# Editing an antibody against CutA

The target is CutA, a divalent-cation tolerance protein. The site spans two helices, the loop following the second, and a few neighboring residues.

Target sequence: MRYIFVYITIPTKKEAEKIAKHLLKKHLIACANIFPVGSFYWWKNEIEKSREFVLIGKTVEKNYARIAGEVEKIHSYSTPCVVKLPAEFNKNFGRWLIGEINR

Starting antibody Fv: VH: QVQLVQSGAEVKKPGSSVKVSCKASGYTFTDHFLSWVRQAPGQGLEYLGIIIIKIDLENYNEKFKGRVTITADKSTSTAYMELSSLRSEDTAVYYCARDDYSKDGGWQPGAVWGQGTMVTVSS VL: DVVMTQSPLSLPVTLGQPASISCRSSQSLVDRGGNTLLYWFQQRPGQSPRRLIYKVSNLDSGVPDRFSGSGSGTDFTLKISRVEAEDVGVYYCMQSLQHPHTFGQGTKLEIK

Structure prediction before any mutation:
Amino acid sequence: MRYIFVYITIPTKKEAEKIAKHLLKKHLIACANIFPVGSFYWWKNEIEKSREFVLIGKTVEKNYARIAGEVEKIHSYSTPCVVKLPAEFNKNFGRWLIGEINR
Amino acid sequence: QVQLVQSGAEVKKPGSSVKVSCKASGYTFTDHFLSWVRQAPGQGLEYLGIIIIKIDLENYNEKFKGRVTITADKSTSTAYMELSSLRSEDTAVYYCARDDYSKDGGWQPGAVWGQGTMVTVSS
Amino acid sequence: DVVMTQSPLSLPVTLGQPASISCRSSQSLVDRGGNTLLYWFQQRPGQSPRRLIYKVSNLDSGVPDRFSGSGSGTDFTLKISRVEAEDVGVYYCMQSLQHPHTFGQGTKLEIK
Repeated sequence: MRYIFVYITIPTKKEAEKIAKHLLKKHLIACANIFPVGSFYWWKNEIEKSREFVLIGKTVEKNYARIAGEVEKIHSYSTPCVVKLPAEFNKNFGRWLIGEINR
Repeated sequence: QVQLVQSGAEVKKPGSSVKVSCKASGYTFTDHFLSWVRQAPGQGLEYLGIIIIKIDLENYNEKFKGRVTITADKSTSTAYMELSSLRSEDTAVYYCARDDYSKDGGWQPGAVWGQGTMVTVSS
Repeated sequence: DVVMTQSPLSLPVTLGQPASISCRSSQSLVDRGGNTLLYWFQQRPGQSPRRLIYKVSNLDSGVPDRFSGSGSGTDFTLKISRVEAEDVGVYYCMQSLQHPHTFGQGTKLEIK
């Protein structure tokens, strides 16, 4: 089984929580972590800083395409960032994770 | 065919509230966002806010300082915009509008518009 | 808020002649996916707004090809190659990069 984190950047905590609940209700992720981040990027020849939130959903690789599709339909950004990151979990957590996404 | 049909014109006193409805048909209501935009007589367009119906998430124009409330009733495929503490400068035509998705990906505002609802605030 | 500034605000045009409307944003409208979130709307007298162009230069379905959009970053232009009587109305640019979404002041196109 190939486990992944999905990593999603989101402008507000409220939106991050709503997206997490949506993905959980669809059993596309087993759990979610949400934390604030500082985002840095180039704009008008300057490096800009903004405050955003990251949602990490714990899931399996086969769910990635559905998760990305769902997020693109509900995310307030026109072009949201949805990344999969390979992951390994300790045996008992991985077993629990599989049970949750197959509910 | 996609349609947004709004409630009829209203005349209101200053200090009261108005609630405008926007009935959607011809598509799956929860698959789209709805925005509210107003236009004072002889003036330009002004954005009030948006609702992401599937996750019940609103974003408002801070200019209105919490006087605007946008809601949606999934069972009737109807969105609502309520504006409280009305002032004479709130006299306007109020529009609802729906997004679409481009071939390039991503949602885009203002693809379909309601017919508008005239709200007149006079003493 | 992102400020959208249109020029001119009033545009009398001879029927059959070209028209050009400028829109400038107070900041770049390019998102981190490379999309430029600039839109053009037409409002004919007594009607609801209608989207003409999405993402700078893409014509919406049913919009005549005499309309075109161009620009990048902060400077954008809507052009009508040959103005027809049905083109009378007010034209608005709009950005959706940041909330609140904001419109330009509008450009009133009239046949002189």

All structures and binding outcomes here are computed predictions rather than assay measurements. Antibody residues are marked VH or VL, and unmarked residues belong to CutA. Numbering runs sequentially along each chain. Each variant is built on the best design so far, called the template.

## 1. VL N35K/Q98K

Problem: VL Asn35 hydrogen-bonds to Thr79, while VL Gln98 makes no lasting contact. What happens to affinity when both become lysine?

Solution: Predicted affinity rises, and this becomes the template. VL Lys35 only grazes Thr79, and VL Lys98 grazes Tyr41, so the contacts don't explain the gain.

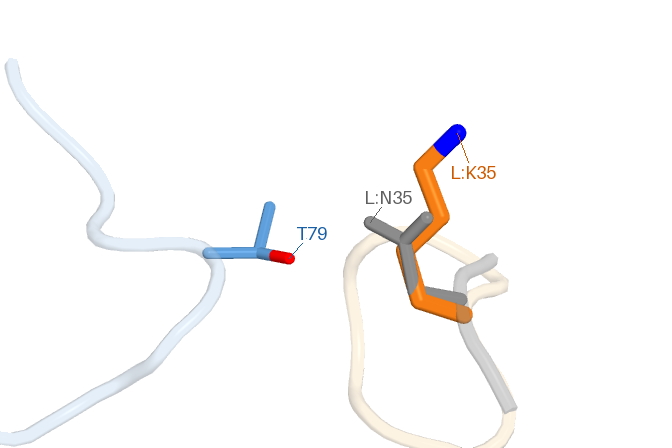
VL N35K beside Thr79, with the old side chain gray, the new one orange and target residues blue. The close-ups each come from a single predicted structure, whose polar contacts are dashed; the text counts only contacts that most of the models share.

## 2. VH G106H

Problem: VH Gly106, in CDR-H3, brushes Ser78. Imagine histidine in its place: how would affinity compare?

Solution: Predicted affinity is lower than the template's. No reliable pose emerges; perhaps the loop needs glycine's small size or flexibility here.

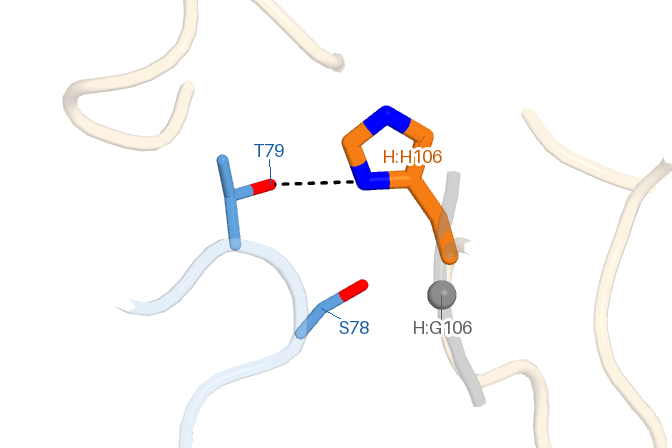
VH G106H near Ser78 and Thr79.

## 3. VH G105Q

Problem: Neighboring VH Gly105 also brushes Ser78. How would you describe the impact of glutamine here?

Solution: Negligible, the prediction suggests, so the template stays. Glutamine touches Ser78 just as lightly, apparently finding room but nothing to grip.

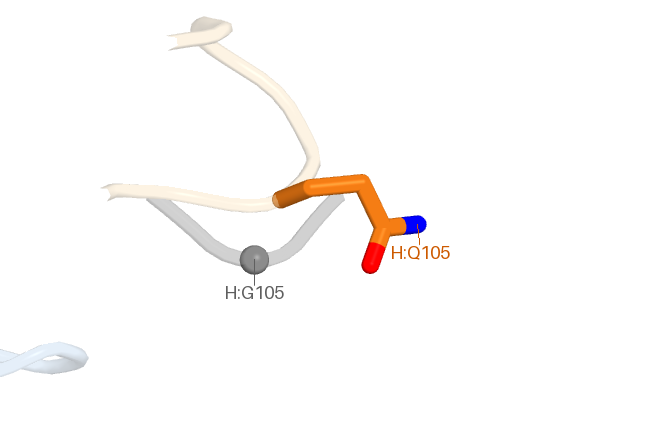
VH G105Q, with no target residue close enough to draw.

## 4. VH F33I

Problem: VH Phe33, in CDR-H1, rests against Ile74. Is the isoleucine variant an improvement?

Solution: No, it's a large predicted step backward, without a dependable pose. Isoleucine is still hydrophobic, but its shorter, branched shape may fail to reach the target.

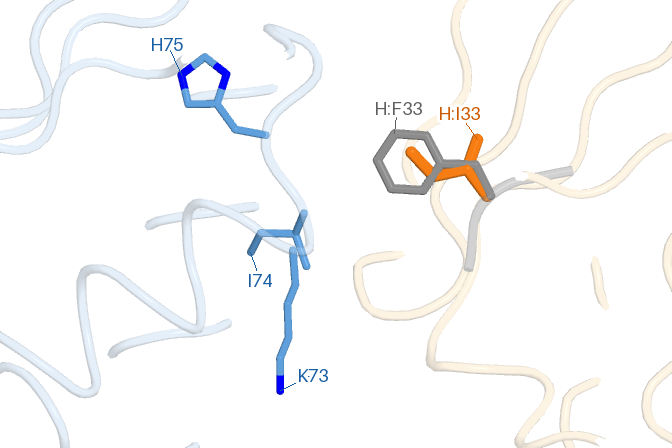
VH F33I beside Lys73, Ile74 and His75.

## 5. VH K54T/I55E

Problem: In CDR-H2, VH Lys54 and VH Ile55 both lie against His22 and Ile74, and the isoleucine also meets Lys18. What do threonine and glutamate do to the strength of the complex?

Solution: They greatly weaken the modelled complex and leave its pose uncertain. Burying a charge where isoleucine sat could be costly, though the shorter threonine may also contribute.

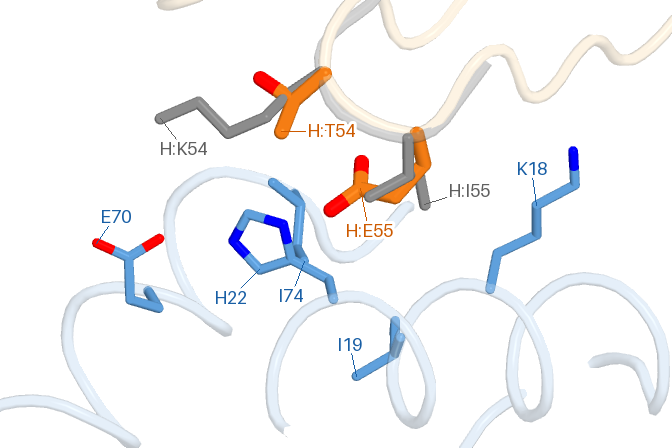
VH K54T/I55E laid onto the earlier design's pose, near Lys18, His22 and Ile74.

## 6. VH F33R

Problem: VH Phe33 still leans on Ile74. Does arginine confer improved recognition of CutA?

Solution: Yes, predicted recognition improves, giving a new template. VH Arg33 hydrogen-bonds to the backbone of Lys73 and His75. A helix ends here, and its exposed carbonyl oxygens probably suit a long, positively charged donor.

Elsewhere, VL Asp31 gains a hydrogen bond and packing with Ser78. VL Arg32 trades its Tyr41 contact and Glu52 salt bridge for a bond to the Thr79 backbone, while VL Ser28 leaves Trp43.

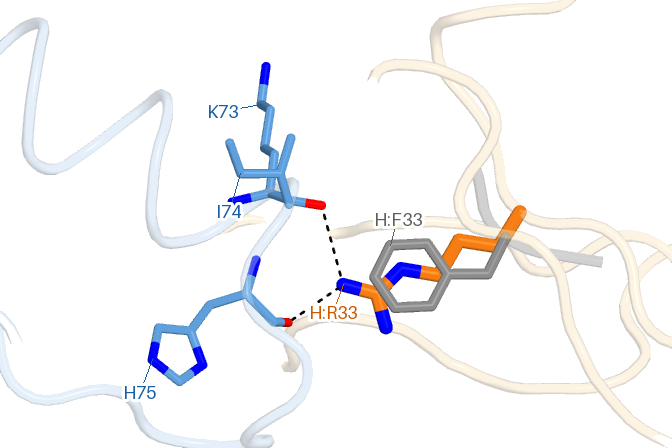
VH F33R beside Lys73, Ile74 and His75.

## 7. VH L57K/VL L97A

Problem: VH Leu57 nestles against Lys14, Glu15 and Lys18, while VL Leu97 skims Ser78. What happens to affinity when they become lysine and alanine, respectively?

Solution: Predicted affinity falls sharply, with no convincing pose. A positive charge between two target lysines is a plausible cause, but the edits aren't tested separately.

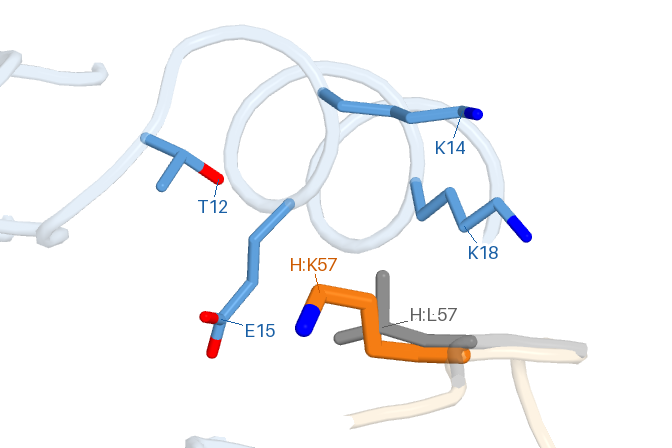
VH L57K near Lys14, Glu15 and Lys18.

## 8. VH D56Y/Y101S

Problem: VH Asp56 hydrogen-bonds through its backbone to Lys18, and VH Tyr101 presses on Lys73. With tyrosine and serine in their respective places, how would affinity compare?

Solution: Computed affinity is lower. The backbone bond survives, but VH Ser101 loses hold of Lys73. VH Trp107 also loses its bond to that residue's backbone, VH Lys54 brings a like charge close to it, and VL Asp31 releases Ser78. These changes seem to outweigh regained VL contacts with Tyr41 and Trp43.

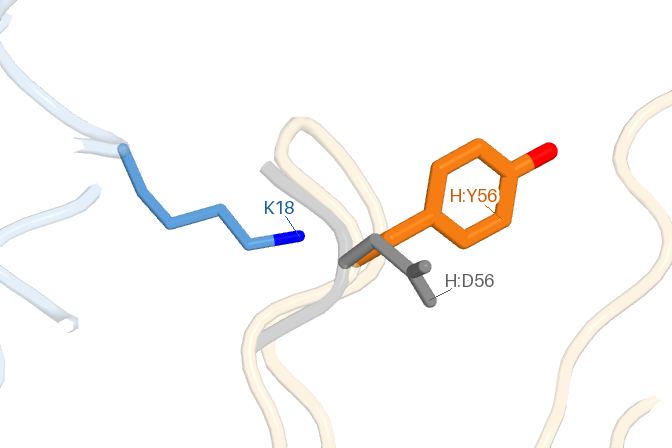
VH D56Y beside Lys18.

## 9. VH Y101P/VL S28L

Problem: VH Tyr101 contacts Lys73, whereas VL Ser28 has no consistent partner. How would you describe the impact of proline at the first and leucine at the second?

Solution: Negative, according to the prediction. VL Leu28 settles against Trp43 and Lys44, but VH Pro101 makes no lasting contact, and VL Asp31 loses its packing with Ser78. Both variants that remove this tyrosine fare worse, suggesting it matters, though neither isolates it.

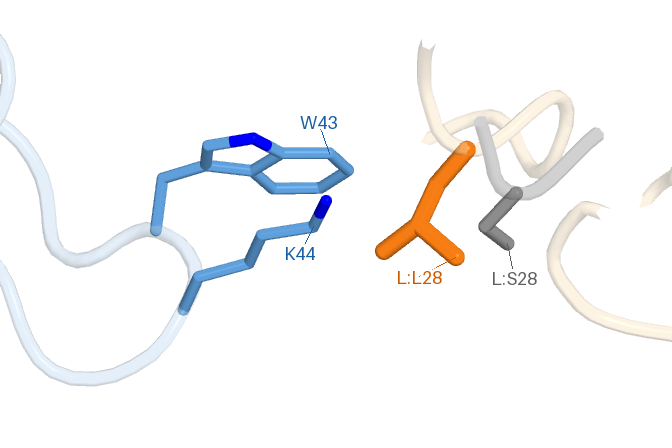
VL S28L beside Trp43 and Lys44.

## 10. VL S28A

Problem: VL Ser28, in CDR-L1, has no firm hold on CutA. Is the alanine variant an improvement?

Solution: No, it's predicted to be on par, and the template stays. Alanine merely skims Trp43 and Lys44, so the serine hydroxyl seems dispensable.

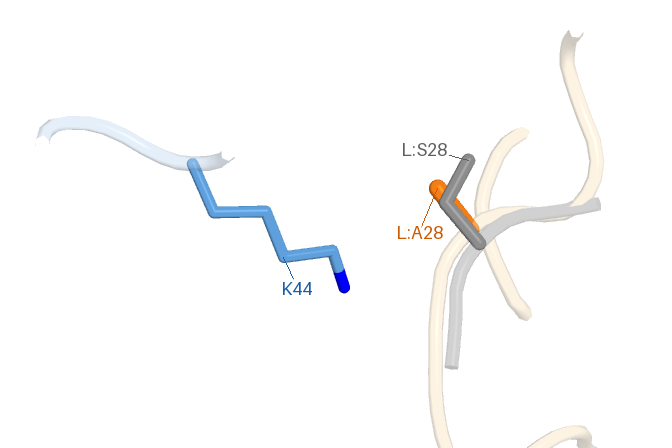
VL S28A near Lys44.

## 11. VH R33K/VL D31R

Problem: VH Arg33 bonds to the backbone of Lys73 and His75, and VL Asp31 bonds to Ser78 and Thr79. What do lysine and arginine, respectively, do to the complex?

Solution: They are predicted to weaken it severely, and no trustworthy pose remains. Lysine offers fewer hydrogen-bond donors than arginine, while the VL edit turns a negative acceptor into a positive donor. Either could be responsible.

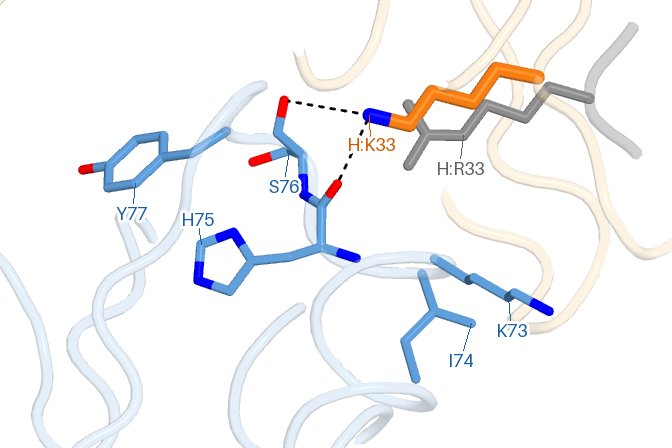
VH R33K near the stretch from Lys73 to Tyr77.

## 12. VH K54Y

Problem: VH Lys54 lies across His22 and Ile74. Does tyrosine confer improved recognition?

Solution: No, predicted recognition worsens. Tyrosine keeps both contacts and adds a hydrogen bond to Lys26, but VH Leu57 loses its packing against Lys18. The ring may nudge the loop, costing more than the new bond returns.

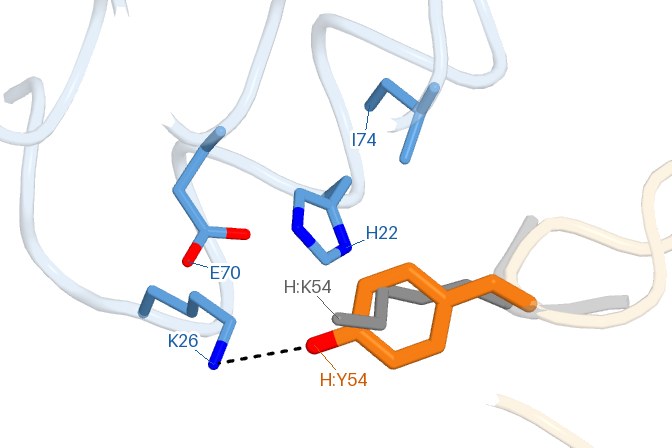
VH K54Y among His22, Lys26, Glu70 and Ile74.

## 13. VH D99N/Q108K

Problem: Neither VH Asp99 nor VH Gln108, both in CDR-H3, consistently touches CutA. What happens to affinity when they become asparagine and lysine?

Solution: Predicted affinity rises, and both edits join the template. Neither new residue engages the target steadily, so direct contacts offer no explanation. The added positive charge or a change in loop shape might help.

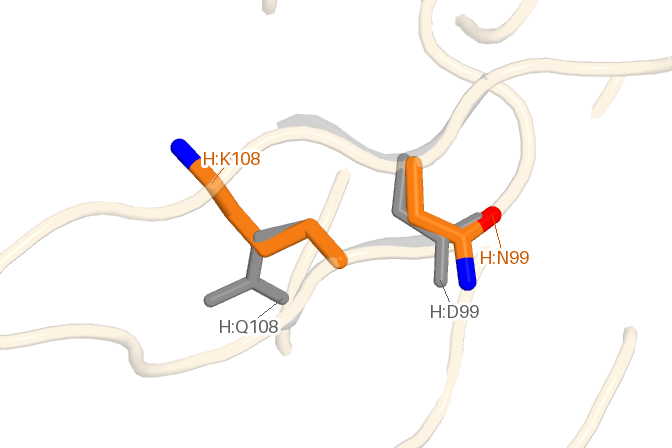
VH D99N/Q108K, with no target residue close enough to draw.

## 14. VL D31Y

Problem: VL Asp31 sits against Ser78 and hydrogen-bonds to it and Thr79. Imagine a variant differing only by tyrosine here: how would its affinity compare?

Solution: Expected affinity is far lower, and the pose is unresolved. A bulky ring probably cannot replace a compact carboxylate beside these two hydroxyl groups.

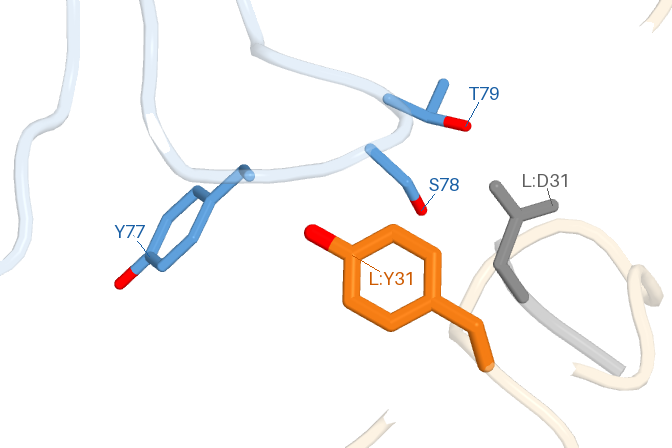
VL D31Y beside Tyr77, Ser78 and Thr79.

## 15. VH R33L

Problem: VH Arg33 holds the backbone of Lys73 and His75. How would you describe the impact of leucine on binding?

Solution: Strongly negative, in the prediction. Leucine makes no stable contact, probably because it is shorter and its side chain cannot donate hydrogen bonds. VL Arg32 swings from Thr79 back to Tyr41 and Glu52, and VL Lys35 gains a bond to Ser78, apparently without compensating.

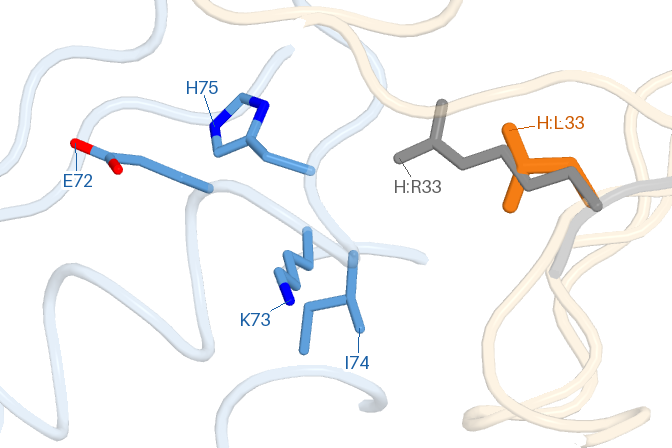
VH R33L near the stretch from Glu72 to His75.

## 16. VH R33K/VL K35N

Problem: VH Arg33 bonds to the backbone of Lys73 and His75, while VL Lys35 now bonds to Thr79 and the Ser78 backbone. Is a variant with lysine at the first and the original asparagine at the second an improvement?

Solution: No, it's a major predicted setback. VH Lys33 keeps only the His75 bond, and VL Asn35 only the Thr79 bond. VL Asp31 loses its Ser78 bond and VL Arg32 leaves Thr79. The thinner hydrogen-bond network likely outweighs new packing elsewhere, though neither edit can be blamed alone.

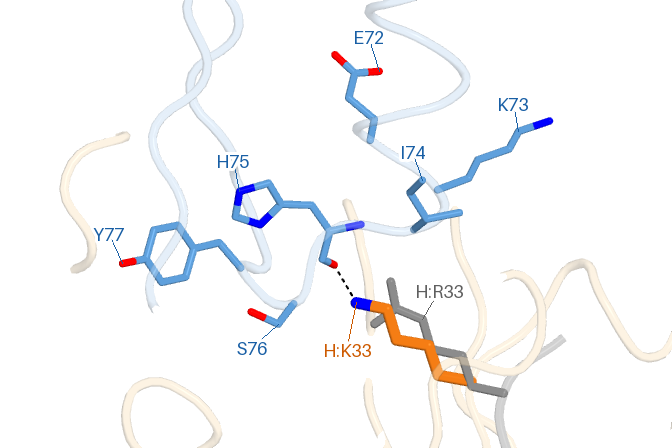
VH R33K near the stretch from Glu72 to Tyr77.

## The final design

The best design is variant 13, carrying VH F33R/D99N/Q108K and VL N35K/Q98K. It is predicted to bind far better than the start, with moderate confidence in the modelled interface.

Final sequence: VH: QVQLVQSGAEVKKPGSSVKVSCKASGYTFTDHRLSWVRQAPGQGLEYLGIIIIKIDLENYNEKFKGRVTITADKSTSTAYMELSSLRSEDTAVYYCARNDYSKDGGWKPGAVWGQGTMVTVSS VL: DVVMTQSPLSLPVTLGQPASISCRSSQSLVDRGGKTLLYWFQQRPGQSPRRLIYKVSNLDSGVPDRFSGSGSGTDFTLKISRVEAEDVGVYYCMQSLKHPHTFGQGTKLEIK

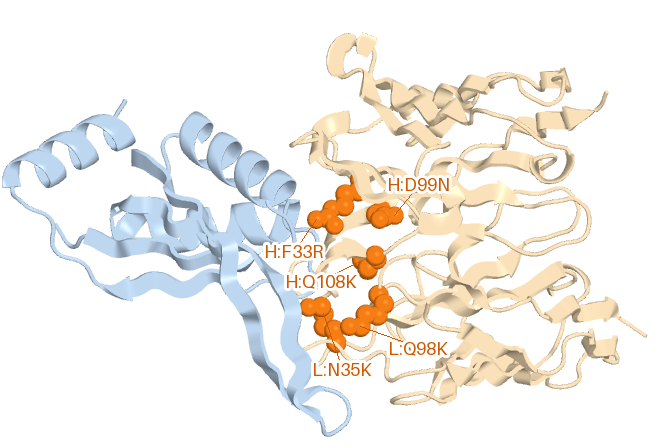
The final complex, with CutA pale blue, the antibody pale orange and side chains that differ from the start as orange spheres.

## What CutA wants from a binder

The predictions favor arginine at VH 33, donating hydrogen bonds to the backbone of Lys73 and His75. Phenylalanine does less well, and isoleucine and leucine do poorly.

Along the helices, they favor the original CDR-H2: VH Ile52, VH Lys54 and VH Ile55 around Ile74, hydrophobic VH Leu57 against Lys14, Glu15 and Lys18, and acidic VH Glu58 paired with Lys14. Aromatic VH Tyr101 and VH Trp107 rest against Lys73.

At Ser78 and Thr79, they favor a small acceptor, VL Asp31, accompanied by the long donors VL Arg32 and VL Lys35. Every retained variant raises net positive charge, but placement appears to matter, since variants with lysine at VH 57 or arginine at VL 31 fare badly.

The predictions argue against rings at VH 54, VH 106 and VL 31. Less directly, the paired edits warn against charges at VH 55 and VH 57, and against giving up VH Tyr101.